Biochemist: The target is YuzD, a putative disulfide oxidoreductase from Bacillus subtilis.

Target sequence: MMKPVMLSVYGAENVCASCVNMPTAKDTYEWLEAALKRKYPNQPFEMQYIDIHEPPDNEHAKELAEKIRNDEYFYPLVLVEDKIVGEGNPKLKDVYEEMEKHGYTENR

Starting minibinder: NRKFGPNGEPTAGEIYYVIDYYLYRLSKALGVNFDVDTELEYFFEDIPDDEVPSAELLQRIAALAERLFQQVLEAARKKAQ

Predicted complex (target, then binder):
Amino acid sequence: MMKPVMLSVYGAENVCASCVNMPTAKDTYEWLEAALKRKYPNQPFEMQYIDIHEPPDNEHAKELAEKIRNDEYFYPLVLVEDKIVGEGNPKLKDVYEEMEKHGYTENR
Amino acid sequence: NRKFGPNGEPTAGEIYYVIDYYLYRLSKALGVNFDVDTELEYFFEDIPDDEVPSAELLQRIAALAERLFQQVLEAARKKAQ
Repeated sequence: MMKPVMLSVYGAENVCASCVNMPTAKDTYEWLEAALKRKYPNQPFEMQYIDIHEPPDNEHAKELAEKIRNDEYFYPLVLVEDKIVGEGNPKLKDVYEEMEKHGYTENR
Repeated sequence: NRKFGPNGEPTAGEIYYVIDYYLYRLSKALGVNFDVDTELEYFFEDIPDDEVPSAELLQRIAALAERLFQQVLEAARKKAQ
């Protein structure tokens, strides 16, 4: 039995109107959730969306949100637990690889 | 940036992301639960993410993408009937 892994997607709301053709961080969150549910349908995981302007009250999230706001990382920033697995457009292969290090196995 | 090769060509990893993301967006916009991700993932399974695809591979990817987008559109048409 394994503990459900937490995935975190850091992003920003209220993007400019001229960015209408760009995926939002929320779009990335939803796409990632759907992909993981298809890959690991019987293996629960948790996801959270973190607004970099209103991070939760924990030191790691606040520090990372600040780094993103200071252009040290691109967003959306994707983490599996505390490990960054994606900057900008995440690659599912990188996310899956990290999930499998946590004991997840593909069900097809 | 591993999304692009030295001459600005998109890598297989970037191509996969763009196709899969827009298939998802189209499915969501049309209100269909269509799982095209598995076939796309299978096709790219053995292609290194940082590889700049050859012209032949790009033709095969384009054909696959066209087929998958048509499947989403067909699923939406059937739902509307």

None of these binders has been made or assayed; structures and binding effects alike are predictions. What does E14->F, in the binder's first helix, do?

Structural biologist: It is predicted to be neutral, faring as poorly as the start. Neither glutamate nor phenylalanine gives a reliable placement on the target, so there are no contacts to compare. The starting sequence remains the baseline.

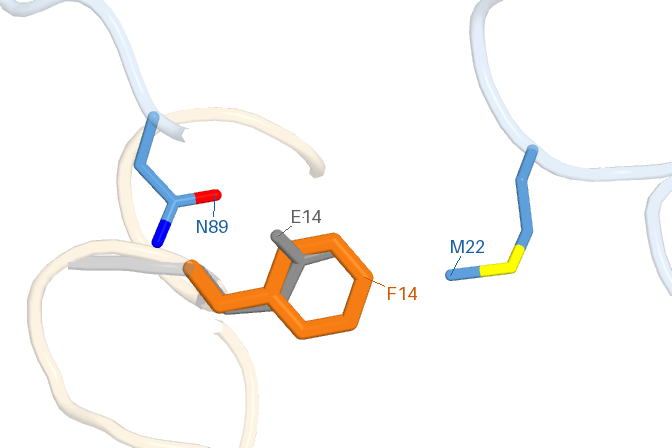
E14->F near target M22 and N89, with the old binder laid onto the new pose, the old side chain gray, the new one orange and target residues blue. In every panel, a dashed line is a polar contact in that particular model; some don't hold up in repeat predictions, and the text doesn't count them.

Biochemist: And E14->Q at the same position?

Structural biologist: That comes out ahead in the prediction and becomes the baseline. The binder now has a defined pose, in which Q14 just grazes target M22 and N89. Glutamine keeps the shape of glutamate without its negative charge, but such light contact does not explain the gain.

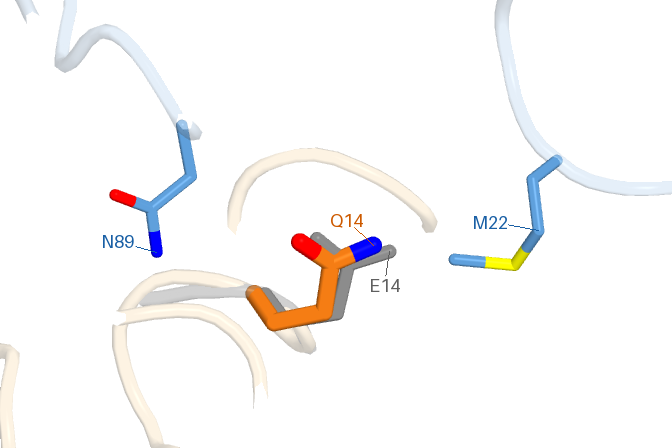
E14->Q beside target M22 and N89, with the old binder laid onto the new pose.

Biochemist: What about R25->K, farther along that helix?

Structural biologist: Predicted binding is about the same, so R25 stays. The arginine has no consistent partner on the target in this baseline, and lysine preserves its charge. The mutant's pose is uncertain, however, so I can't say what the lysine does.

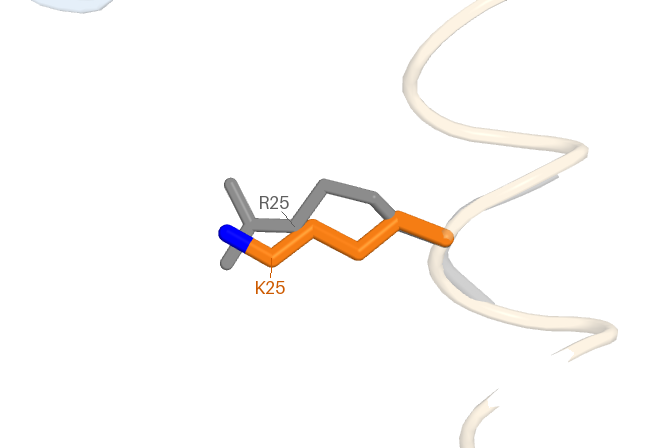
R25->K, with no target residue close enough to be drawn.

Biochemist: How does G13->Y fare?

Structural biologist: The calculation disfavors it. G13, in the first helix, brushes target N89, and with tyrosine the binder has no dependable placement. A large ring may not fit where glycine lets the helix approach the target's loop. G13 is kept.

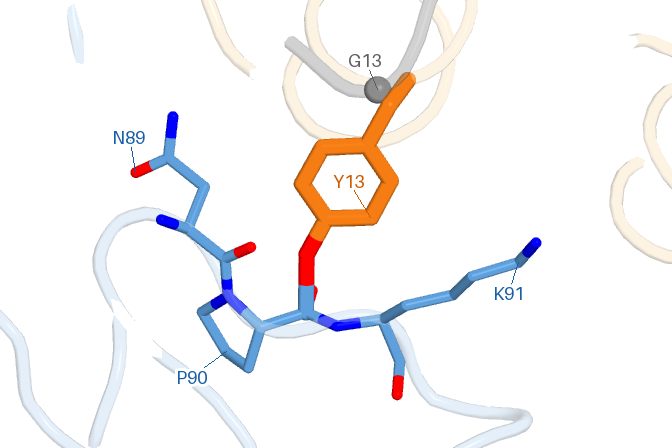
G13->Y with target N89, P90 and K91.

Biochemist: What happens with Y21->I, also in the first helix?

Structural biologist: It is predicted to be neutral, and Y21 stays. The tyrosine lies against target P23, D27 and W31 and hydrogen-bonds to D27, whereas isoleucine keeps only P23 and W31. Elsewhere, the binder's N-terminus gains contacts, while binder D49 loses both a salt bridge to target K91 and a like-charge approach to target D94. These changes may roughly cancel.

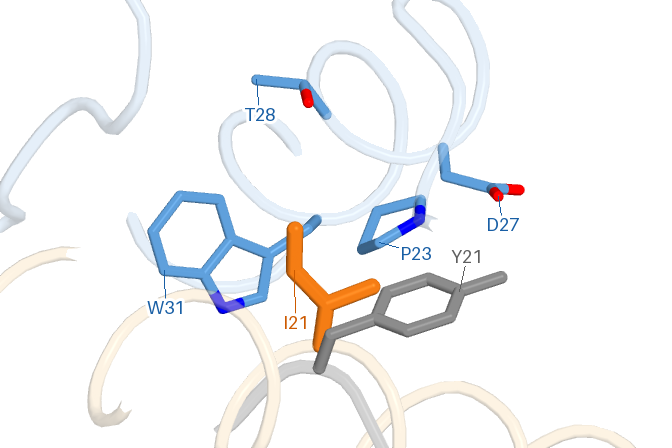
Y21->I among target P23, D27, T28 and W31.

Biochemist: Back at position 14, what does Q14->I give?

Structural biologist: It comes out about level in the prediction, so Q14 remains. Glutamine's contact with target M22 and N89 is marginal, and the isoleucine mutant cannot be placed with confidence. Nothing here suggests a benefit from a hydrophobic side chain.

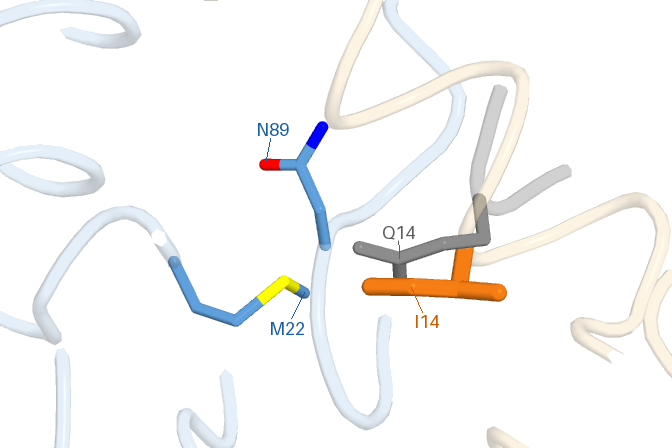
Q14->I next to target M22 and N89.

Biochemist: And Y21->R?

Structural biologist: Predicted binding is weaker, and the baseline is unchanged. Tyrosine's contacts with target P23, D27 and W31 give way to an unresolved pose. Arginine could in principle pair with D27, but its charged tip probably suits the proline and tryptophan rings poorly.

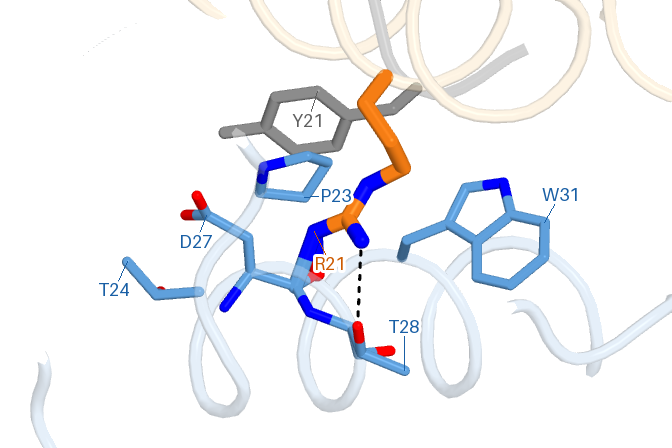
Y21->R with target P23, T24, D27, T28 and W31.

Biochemist: What about its neighbor in the helix, with D20->F?

Structural biologist: That substitution is predicted to be deleterious. D20 rests against target W31 and hydrogen-bonds to it, while the mutant has no trustworthy pose. Phenylalanine cannot accept a conventional hydrogen bond from the indole NH, and its bulk may also be a problem. D20 stays.

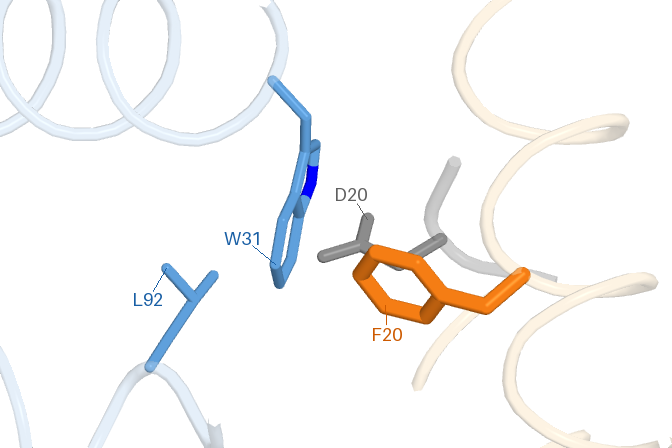
D20->F near target W31 and L92.

Biochemist: How does Y16->R do?

Structural biologist: It is favored by the calculation and joins Q14 in the baseline. Y16, in the first helix, simply leans on target K91. Arginine retains that contact and adds hydrogen bonds to the backbone of target N89 and P90. Its guanidinium group is a good donor for carbonyl oxygens, which plausibly outweighs having a positive charge near K91. The binder's N1 and R2 also gain contacts, and its D49 no longer presses against target K91 or sits close to D94.

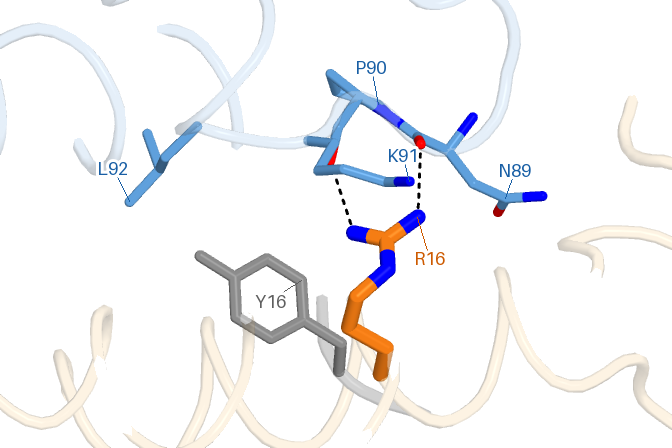
Y16->R alongside target N89, P90, K91 and L92.

Biochemist: What does Y17->N do, one residue along?

Structural biologist: Predicted binding is far weaker, so Y17 is retained. The tyrosine nestles among target P23, W31, N89 and P90 and hydrogen-bonds to T28, bridging the target's helix and neighboring loops. With asparagine, no convincing pose emerges. It is probably too short and polar to fill that space.

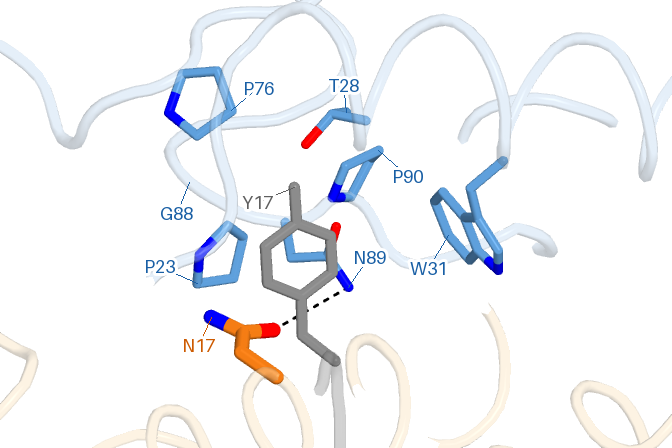
Y17->N amid target P23, T28, W31, N89 and P90.

Biochemist: What if position 14 reverts, with Q14->E?

Structural biologist: The reversion is predicted to be neutral, and Q14 stays. Glutamine now sits against target M22 and N89, while glutamate touches only M22. The binder's N-terminus trades contacts with target M22, F74 and Y75 for hydrogen bonds to E87 and N89. Since glutamine's earlier advantage disappears with R16 present, the arginine may secure the pose well enough for either residue to serve.

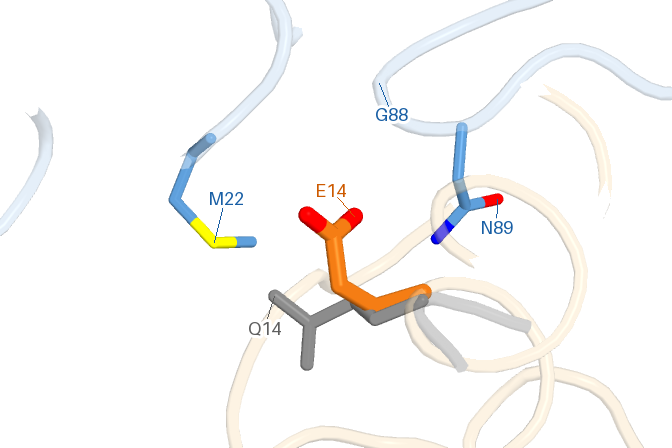
Q14->E with target M22, G88 and N89.

Biochemist: And Y22->L, in the same helix?

Structural biologist: The calculation shows no real preference, leaving Y22 in place. Tyrosine hydrogen-bonds to the backbone of target N21, whereas leucine makes no lasting contact. The binder's N-terminus again shifts toward target E87 and N89. Either the lost bond matters little or that shift compensates.

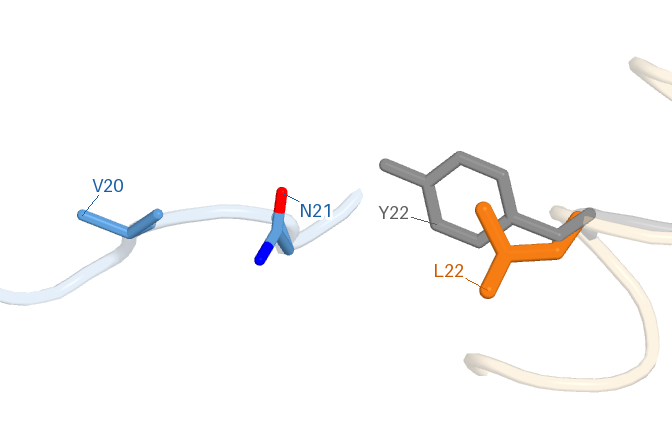
Y22->L near target V20 and N21.

Biochemist: What does removing a hydroxyl with Y24->F do?

Structural biologist: Predicted binding is essentially unchanged, and Y24 stays. Both rings reach from the first helix to target E30, W31 and A34, suggesting that the hydroxyl is dispensable. Elsewhere, target R38 exchanges its salt bridge with binder D37 for hydrogen bonds to the backbone of binder N33 and F34.

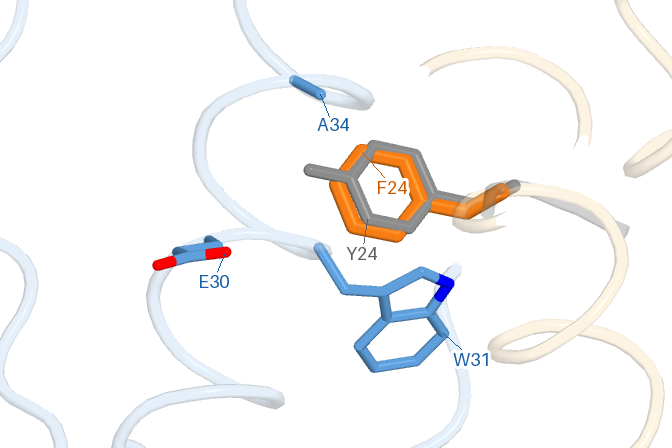
Y24->F against target E30, W31 and A34.

Biochemist: How does Y21->I fare on the present baseline?

Structural biologist: It comes out far ahead in the prediction and is carried forward. Isoleucine gives up tyrosine's hydrogen bond to target D27, keeps P23 and W31, and now also reaches T28. Binder R25 forms a salt bridge with D27, binder V18 meets target P23, and binder K3 meets target G88, while N1 and R2 lose contacts.

The compact, nonpolar side chain may let the helix settle closer and free D27 for R25. The same substitution is neutral with Y16, and the backgrounds differ only by Y16->R, so its predicted benefit depends on that arginine.

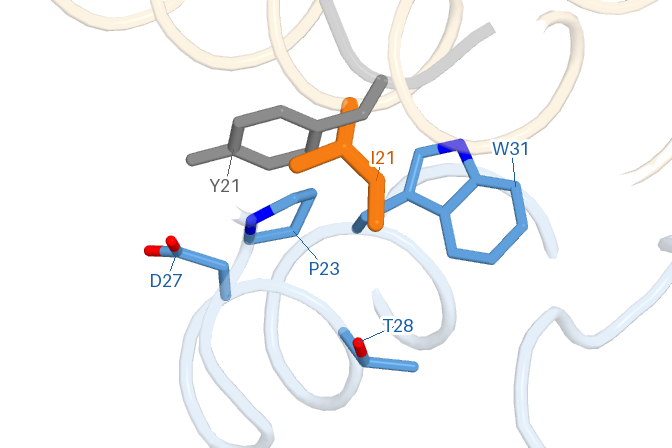
Y21->I with target P23, D27, T28 and W31.

Biochemist: What about D37->Y, in the second helix?

Structural biologist: That mutant falls behind in the prediction, so D37 is kept. Aspartate forms a salt bridge with target R38 and touches L92. Tyrosine keeps L92 and reaches target W31, but forfeits the charge pair. Binder D20 also loses its hydrogen bond to W31, and I21 loses contact with target T28. The new ring contact apparently does not repay those losses.

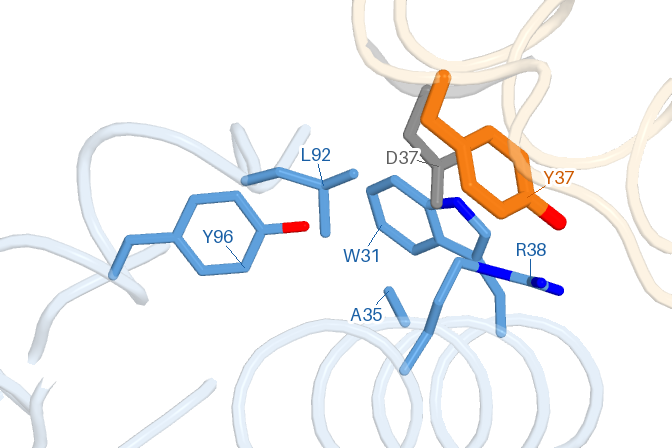
D37->Y among target W31, A35, R38, L92 and Y96.

Biochemist: Which design is best overall?

Structural biologist: The one carrying E14->Q/Y16->R/Y21->I. It comes out far ahead of the start in the prediction, with moderate confidence in the modelled interface.

Its sequence: NRKFGPNGEPTAGQIRYVIDIYLYRLSKALGVNFDVDTELEYFFEDIPDDEVPSAELLQRIAALAERLFQQVLEAARKKAQ

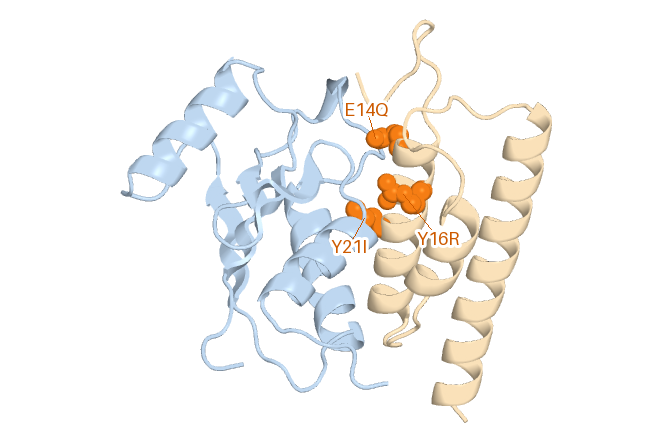
The whole final complex, with the target pale blue, the binder pale orange and side chains that differ from the start as orange spheres.

Biochemist: So what does this target want from a binder?

Structural biologist: The predictions favor a helix laid across target P23 and W31. At its center, binder position 17 suits tyrosine, whose ring fills the site and whose hydroxyl can bond to target T28. Position 21 suits a compact hydrophobe such as isoleucine, provided position 16 is arginine, which hydrogen-bonds to the target backbone at N89 and P90. Position 20 favors a small hydrogen-bond acceptor for W31, and either tyrosine or phenylalanine serves at 24.

Around that core, the model pairs complementary charges: binder R25 and K28 with target D27 and E30, binder D35 and D37 with target R38, and binder D49 with target K91. Of these salt bridges, only the one from D37 is probed by a substitution in the final design.

The calculations disfavor a bulky ring at 13, 20 or 37, a short polar residue at 17, and arginine at 21. Positions 14 and 22 look more tolerant once R16 is present. A substitution that is neutral in one background can be worth revisiting after another part of the interface changes.